A binder for this site on the general stress protein from Mesonia faces a mixed chemical problem. The target offers a strand edge with backbone groups available for pairing, exposed leucines, and a cluster of aspartates, so one small surface must accommodate polar, greasy and charged partners. All structures and binding effects described here are computed, not measured.

Target sequence: MSTVNKNDQEALEKLKNLTNSIETCMMLTGLDKRPIHANPMTQKKIDEEGNIWFLSPGDSEHNKNITQSRNTQLIYNDTQANTFVSVYGKTKIVLDDTILKDLYTSISDNWFNGVDDPNLTALKFTPTKAYYWDTKTNKFISFLKIAKGSITGEKQDIGKKGHLDL

Starting binder, an 87-residue miniprotein: DKELEKAFKKAVEKLKKGIGIQVQPRVKLGGEIVALSLLFLLSDDGKSLDVSIRMIPSESFKQNPELLKESYKKIYKEIEKARKALQ

The two are predicted to dock like this:
Amino acid sequence: MSTVNKNDQEALEKLKNLTNSIETCMMLTGLDKRPIHANPMTQKKIDEEGNIWFLSPGDSEHNKNITQSRNTQLIYNDTQANTFVSVYGKTKIVLDDTILKDLYTSISDNWFNGVDDPNLTALKFTPTKAYYWDTKTNKFISFLKIAKGSITGEKQDIGKKGHLDL
Amino acid sequence: DKELEKAFKKAVEKLKKGIGIQVQPRVKLGGEIVALSLLFLLSDDGKSLDVSIRMIPSESFKQNPELLKESYKKIYKEIEKARKALQ
Repeated sequence: MSTVNKNDQEALEKLKNLTNSIETCMMLTGLDKRPIHANPMTQKKIDEEGNIWFLSPGDSEHNKNITQSRNTQLIYNDTQANTFVSVYGKTKIVLDDTILKDLYTSISDNWFNGVDDPNLTALKFTPTKAYYWDTKTNKFISFLKIAKGSITGEKQDIGKKGHLDL
Repeated sequence: DKELEKAFKKAVEKLKKGIGIQVQPRVKLGGEIVALSLLFLLSDDGKSLDVSIRMIPSESFKQNPELLKESYKKIYKEIEKARKALQ
């Protein structure tokens, strides 16, 4: 179910265009920790709802940080093009076979032992706030602000799950 | 299987501390060693537990629906034990 309105759709399209021109970001996780954890990540796709998808090792420090707190900052930086984008949002770890197969390409073989590697996970990053560097004004300009409710949406059946009341 | 029980024991220890965890044990199911990926997440209020399961069996294992059913039944039994341990 889509909760994206027209203004949000235009902002997400701008985000898609800016980040696709760069593809690789620094992903910041553990935002309450010192130092904040930062690692490079290359996006695999941006879906129609504006989520940015990555493949990620399940035993990575950033995956561990995400299990404790979903809060994530992505920094896209292209000094040649003078393009700088900062995106805040929330990340979810996804183990769904269909999604993993959709994201997996031959380049992924450099990092994983095929799509059936048990260490393979997907990360779904849902943006809520974004800024870009405007070279005409020398300012970071807010161009995306999505209400928290629209990113929390309905729980989707992602892979095989057990949900238990405690 | 000892490895499945060990993986769940490790997860319960982390969950009692309020810490989500992913474990990737190799367990004996249906007569063969199967790689699992298990993700354990607590709700923000601590009142519910989500477990995501990825099973990576051989092709012949995958083609046997009875083995799949029994394998998931074993995993769900361990999930229920974990729920009780967290209460």

The binder's fourth strand pairs with the target's Lys160–Leu164 stretch, while its third helix lies against the same segment. Each round is compared with the reference, the best design so far. Replaced residues always belong to the binder.

## Round 1: Leu39 and Arg54

Leu39→Tyr alters a contact with target Ile93, and Arg54→Gln removes salt bridges to target Asp97 and Asp116. Predicted binding is greatly reduced. No reliable pose emerges; losing the charge beside the aspartates is a plausible cause, though the bulkier tyrosine may also contribute.

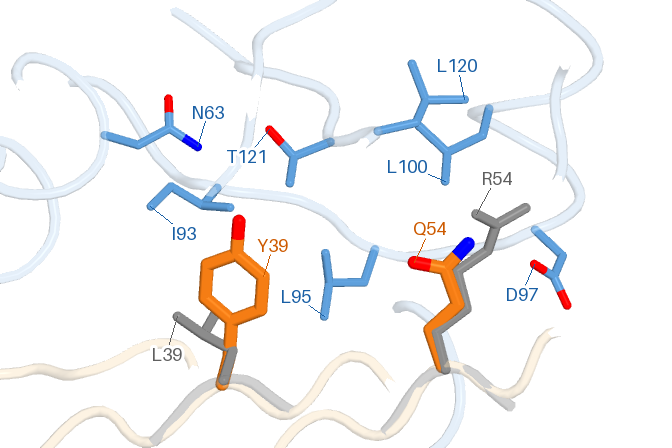
Arg54→Gln and Leu39→Tyr overlaid on the earlier pose near target Ile93, Asp97 and Leu100, with old side chains gray, new ones orange and target residues blue. The close-ups each come from a single predicted structure, whose polar contacts are dashed; only those that persist from model to model count as bonds in the text.

## Round 2: Leu49 and Arg54

Leu49→Asn replaces a side chain resting on target Leu164 and Leu166, while Arg54→Leu takes away the same salt bridges. The variant falls far behind in the prediction. Its placement is uncertain, and either a polar group among leucines or a hydrocarbon among aspartates could be responsible.

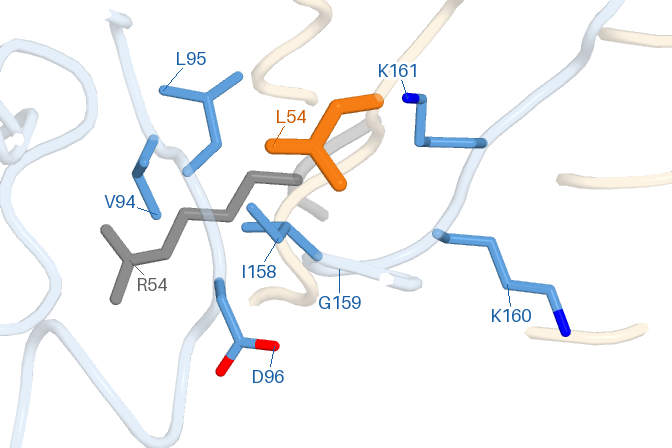
Arg54→Leu overlaid on the earlier pose, with target Leu95, Asp96 and Lys160.

## Round 3: Val51 and Ser52

Val51→Ile enlarges a residue paired with the backbone of target Gly162. Ser52→Gln lengthens one that only grazes target Leu95, Lys160 and Lys161. Predicted binding is improved, and this becomes the reference. Ile51 keeps the pairing, while Gln52 lies against target Leu95 and hydrogen-bonds to the backbone there and at Ile93. Its extra reach probably helps, although the replacements are not separated here.

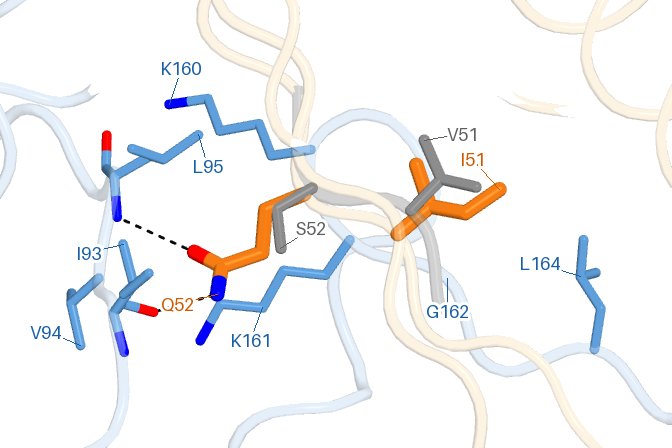
Ser52→Gln and Val51→Ile with target Ile93, Leu95 and Gly162.

## Round 4: Ile19 and Ile51

Ile19→His changes a loop residue beside target Gln68, and Ile51→Glu changes the partner of target Gly162. By the model, this design is much less likely to bind. There is no trustworthy pose to inspect. Burying a carboxylate along the paired strands could be costly, but the histidine cannot be excluded.

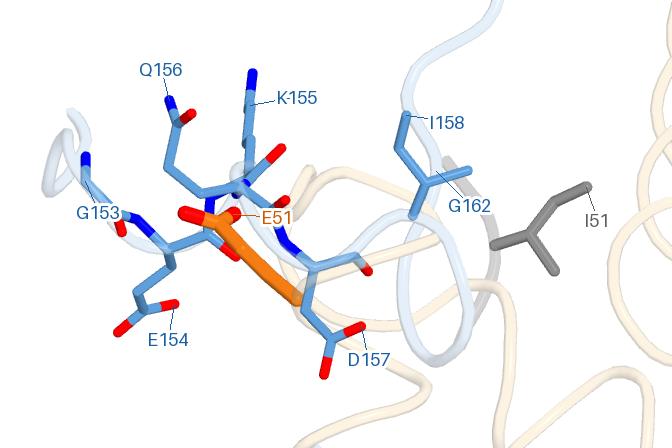
Ile51→Glu overlaid on the earlier pose, with target Lys155, Asp157 and Gly162.

## Round 5: Gln52

Gln52→Ser restores the original residue in place of the amide that bonds to target Ile93 and Leu95. Predicted binding is reduced. Serine touches target Leu95 but makes neither hydrogen bond. Because Ile51 stays, this comparison isolates a benefit from the glutamine.

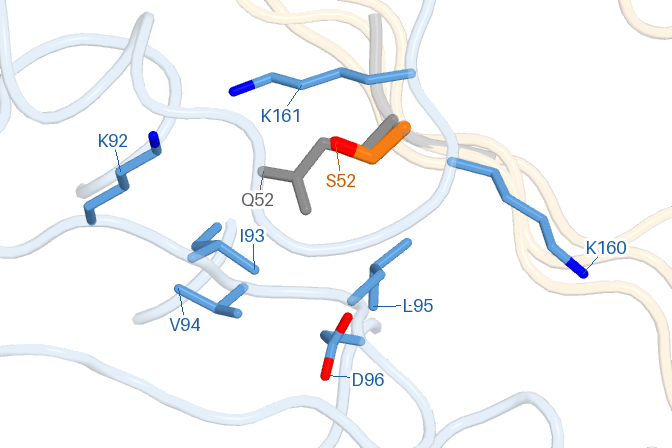
Gln52→Ser with target Ile93, Val94 and Leu95.

## Round 6: Asp50

Asp50→Thr replaces a hydrogen-bond partner of target His163. Predicted binding is essentially unchanged, and the reference stands. Threonine merely brushes target Lys161, Gly162 and His163, suggesting that the aspartate's bond contributes little, perhaps because water can substitute for it.

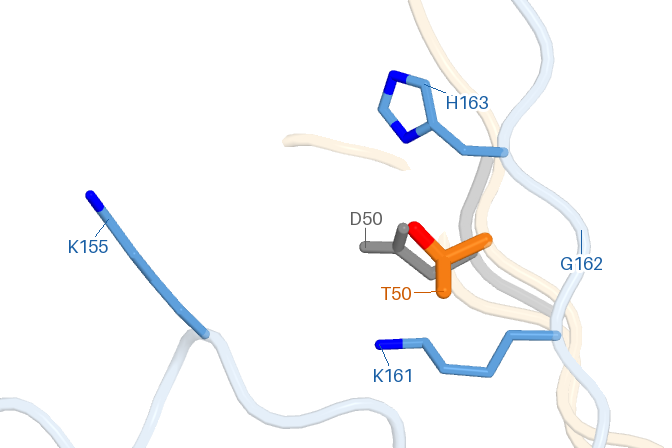
Asp50→Thr with target Lys161, Gly162 and His163.

## Round 7: Gln52

Gln52→Tyr puts an aromatic ring where the amide meets the backbone of target Ile93 and Leu95. It comes out behind in the prediction. Tyrosine bonds instead to target Lys92 and Asp157, and binder Ile53 loses its pairing with target Lys160. With serine seemingly too short and tyrosine misdirected, glutamine appears to have the fitting length and shape.

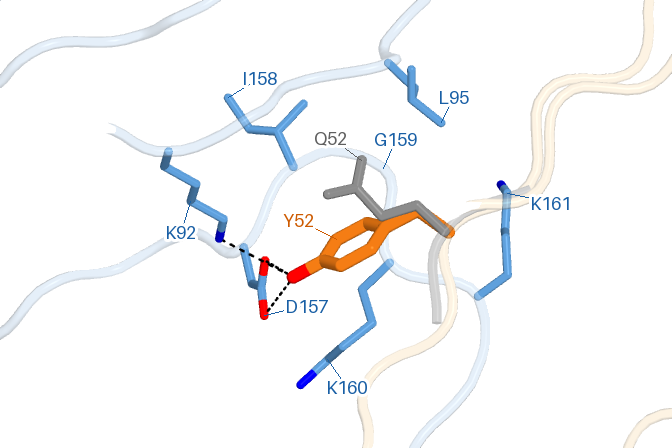
Gln52→Tyr with target Lys92, Asp157 and Lys160.

## Round 8: Lys62 and Tyr76

Lys62→Arg changes a positive residue near target Lys101. Tyr76→Trp enlarges a ring that touches target Gly159 and bonds to the backbone there and at Ile158. The pair comes out ahead in the prediction and is carried forward.

Arg62 remains near the like charge but gains a salt bridge to target Asp116. Trp76 keeps the bond to target Gly159 and also covers Lys161, Gly162 and Leu164. Glycines leave backbone exposed, which suits a broad, flat ring, but either replacement could supply the gain.

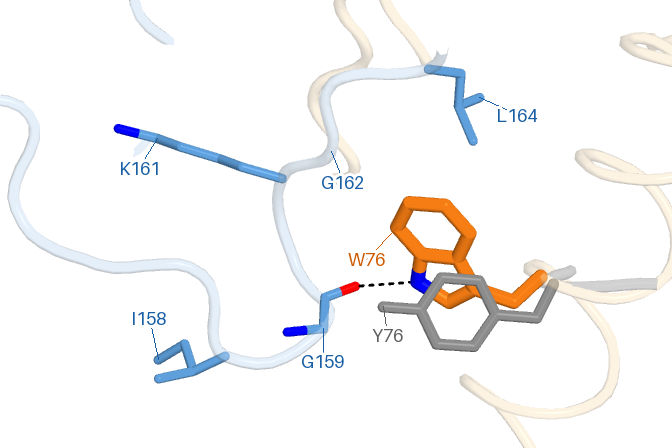
Tyr76→Trp with target Gly159, Lys161, Gly162 and Leu164.

## Round 9: Leu41 and Leu49

Leu41→Ile and Leu49→Ile move the branch points of side chains touching target Thr67 and target Leu164 and Leu166, respectively. The variant is about level in the prediction and is not kept. Most contacts survive. Ile49 stops packing against target Leu164, but binder Ile79 now does so, possibly compensating.

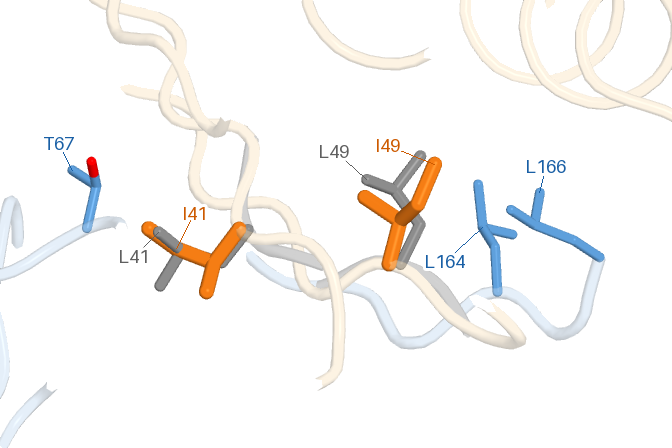
Leu49→Ile and Leu41→Ile with target Thr67, Leu164 and Leu166.

## Round 10: Ile53 and Ile79

Ile53→Val shortens a residue that pairs with and leans on target Lys160, and Ile79→Leu reshapes one with little contact to target Leu164. The model finds binding less likely. Valine preserves the backbone pairing but loses the side-chain contact, while Leu79 gains nothing. Thinner cover over the lysine's hydrocarbon stem may explain the decline.

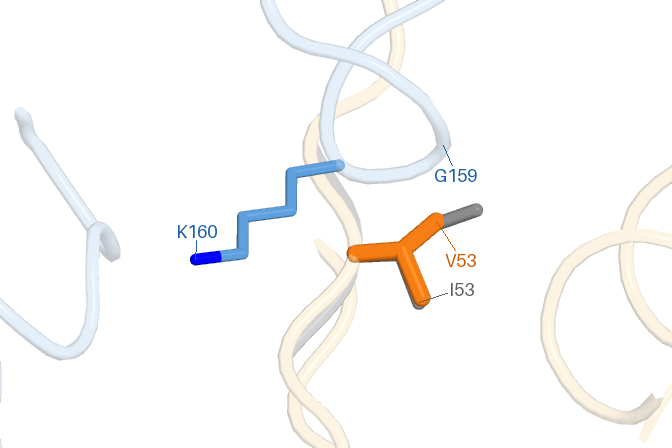
Ile53→Val with target Gly159 and Lys160.

## Round 11: Ile56

Ile56→Lys introduces a charge where isoleucine rests on target Asp116 and Pro118. Predicted binding is sharply reduced. Lysine forms salt bridges to target Asp97 and Asp116, but abandons the proline, and binder Arg54 loses its bridge to Asp116. The new charge seems to compete for partners already in use while sacrificing nonpolar packing.

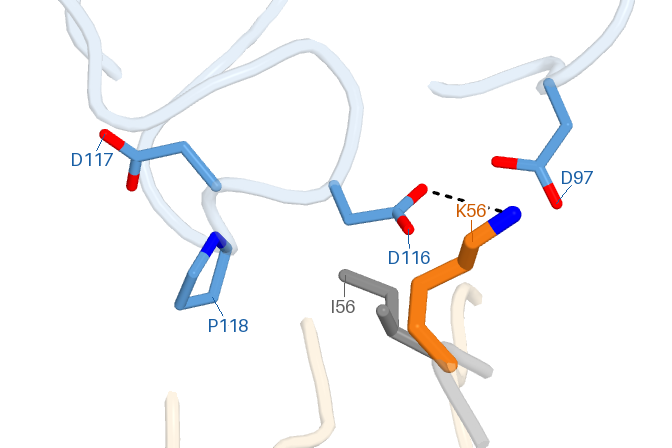
Ile56→Lys with target Asp97, Asp116 and Pro118.

## Round 12: Gly20 and Gln22

Gly20→Ser adds a side chain where the binder's backbone bonds to target Gln68. Gln22→Asp shortens a residue lightly touching target Gly58, Leu95 and their surroundings. The design is less likely to bind, by the model. Ser20 adds contact with target Thr67, but Asp22 scarcely reaches the target, and binder Gln24 loses its bond to target Asn119. An added acid may be unwelcome on this aspartate-rich face.

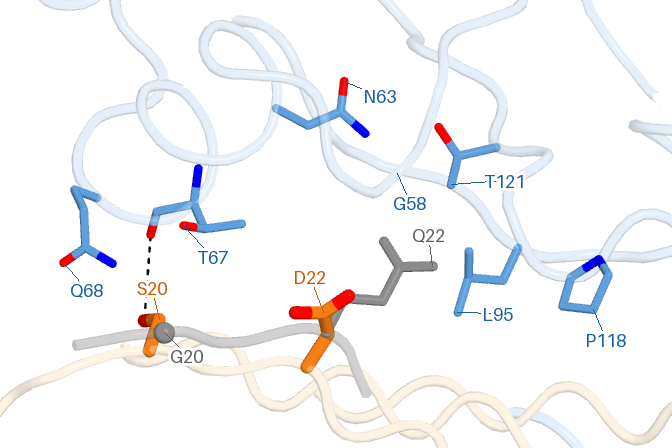
Gly20→Ser and Gln22→Asp with target Gly58, Thr67 and Gln68.

## Round 13: Asp50 and Arg83

Asp50→Leu removes the bond to target His163. Arg83→Tyr replaces a residue that lies on target Leu164 and bonds to the Asp165 backbone. Together they fall behind in the prediction. Tyr83 retains those contacts and adds target Leu166, while Leu50 makes little contact. Several interactions elsewhere disappear, but the local changes offer no clear explanation.

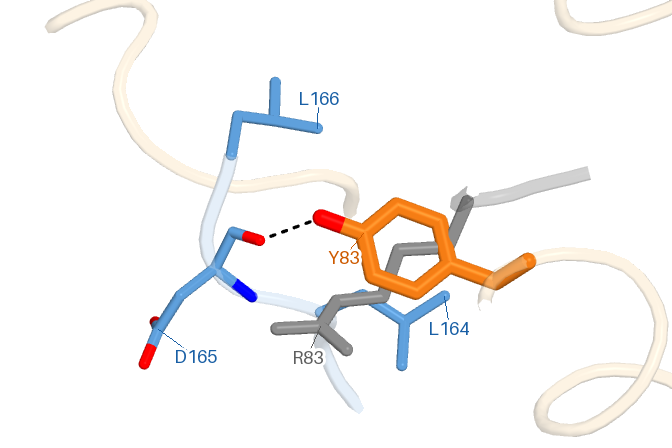
Arg83→Tyr with target Leu164, Asp165 and Leu166.

## Round 14: Ile19

Ile19→Lys changes a loop residue that, in the current reference, hardly reaches target Gln68. Predicted binding is improved, and the lysine is retained. It packs against target Gln68 and bonds to it through its own backbone. No salt bridge appears, so a flexible, water-compatible side chain may simply let the loop settle closer.

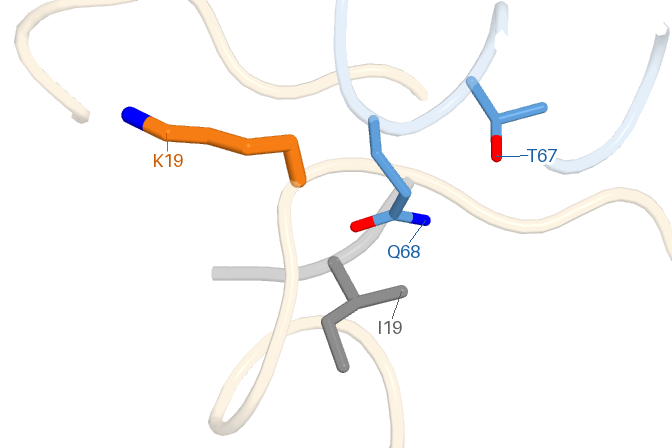
Ile19→Lys with target Thr67 and Gln68, the old binder overlaid on the new pose.

## Round 15: Lys9 and Ser37

Lys9→Glu reverses a charge with no lasting target contact, and Ser37→Arg enlarges a residue just within reach of target Leu95 and Pro118. Predicted binding is reduced. Arg37 touches target Gly58, Leu95 and Thr121 and bonds to Asn119 and the Pro118 backbone. However, the bonds from binder Gly20 to target Thr67 and binder Gln24 to target Asn119 disappear, suggesting crowding.

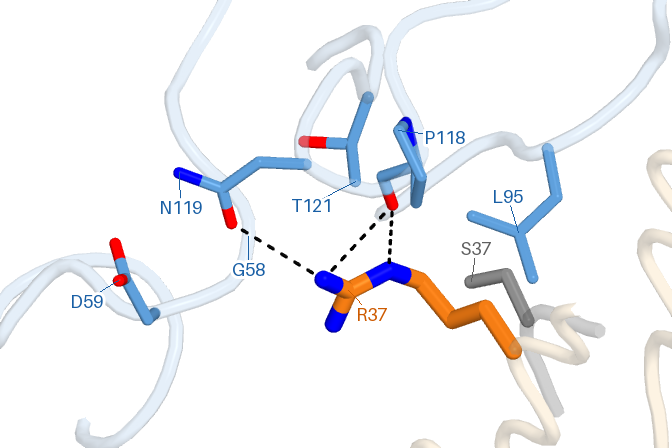
Ser37→Arg with target Gly58, Pro118, Asn119 and Thr121.

## Round 16: Ser37 and Ile56

Ser37→Arg, beside target Leu95 and Pro118, is combined with Ile56→Val, which trims the side chain on target Asp116 and Pro118. The variant comes out far behind in the prediction. Valine keeps both partners, but the same Gly20 and Gln24 bonds are lost, as is binder Lys19's bond to target Gln68. The smaller side chain may support the pose less well.

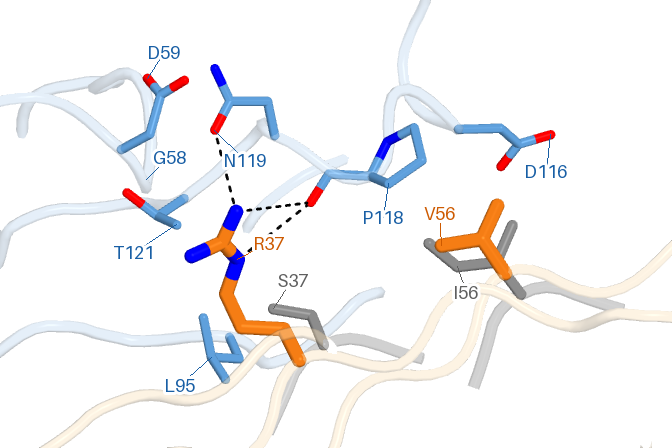
Ser37→Arg and Ile56→Val with target Asp116, Pro118 and Asn119.

## Round 17: Ser37

Ser37→Arg alone replaces the serine that skims target Leu95 and Pro118. The model rates binding as less likely. Arginine again bonds to target Pro118 and Asn119, apparently at the expense of binder Gly20 and Gln24. It is therefore unfavorable by itself, and the steeper drop in round 16 suggests an additional cost from Val56 in that combination.

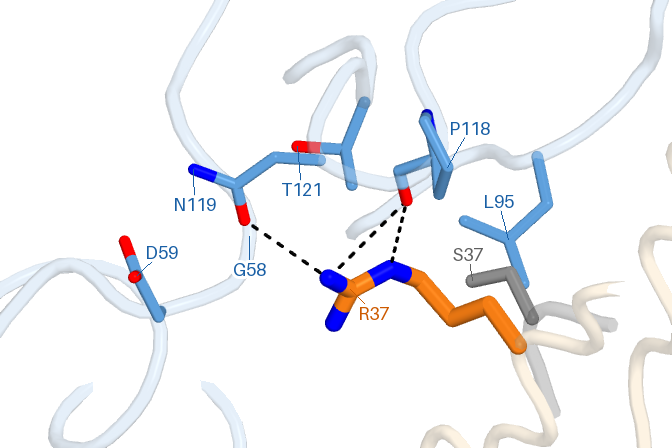
Ser37→Arg with target Leu95, Pro118 and Asn119.

## Round 18: Gln24 and Ser37

Gln24→Arg replaces a residue that packs against and bonds to target Asn119, while Ser37→Arg again fills the space by target Leu95 and Pro118. Predicted binding is greatly reduced. Arg24 keeps the hydrogen bond but not the packing, and Arg37 now contacts target Pro118 without reaching Asn119. Two bulky cations at one target loop probably crowd and repel each other.

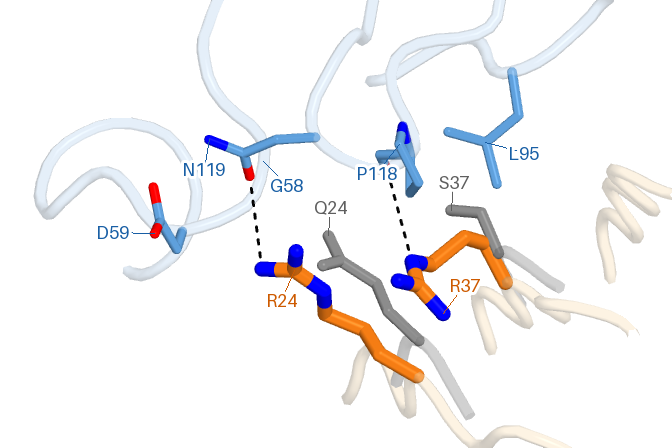
Gln24→Arg and Ser37→Arg with target Pro118 and Asn119.

## The resulting design

The best design is the reference from round 14, carrying Ile19→Lys, Val51→Ile, Ser52→Gln, Lys62→Arg and Tyr76→Trp. It comes out far ahead of the start in the prediction, with a confidently modelled interface.

Final binder: DKELEKAFKKAVEKLKKGKGIQVQPRVKLGGEIVALSLLFLLSDDGKSLDIQIRMIPSESFRQNPELLKESYKKIWKEIEKARKALQ

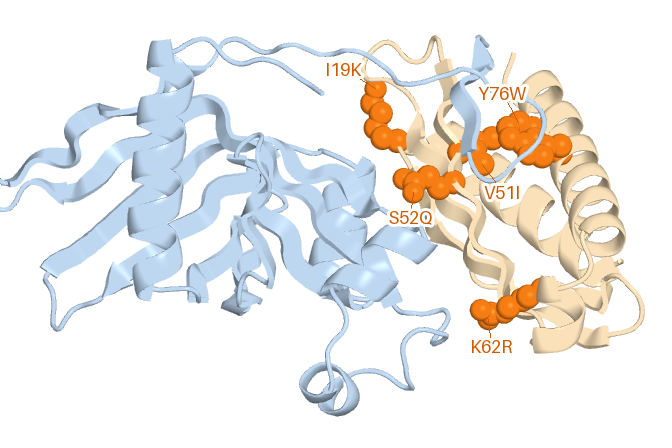
The final complex, with the target pale blue, the binder pale orange and side chains that differ from the start as orange spheres.

## What the target asks of a binder

The predictions favor a strand paired with target Lys160, Gly162 and Leu164, with nonpolar side chains at binder positions 49, 51 and 53. Glutamine suits position 52, reaching the backbone of target Ile93 and Leu95, whereas position 50 tolerates threonine. Lysine suits position 19 beside target Gln68. Trp76 over the target's glycines and Arg62 at its Asp116 are favored as a pair.

At the target's aspartates, the predictions favor retaining binder Arg54, though it was never replaced alone, with Ile56 covering target Pro118. They disfavor lysine at 56 and arginine at 37, where new polar contacts displace existing ones. A small residue at 37, with Gln24 left to engage target Asn119, appears to fit best.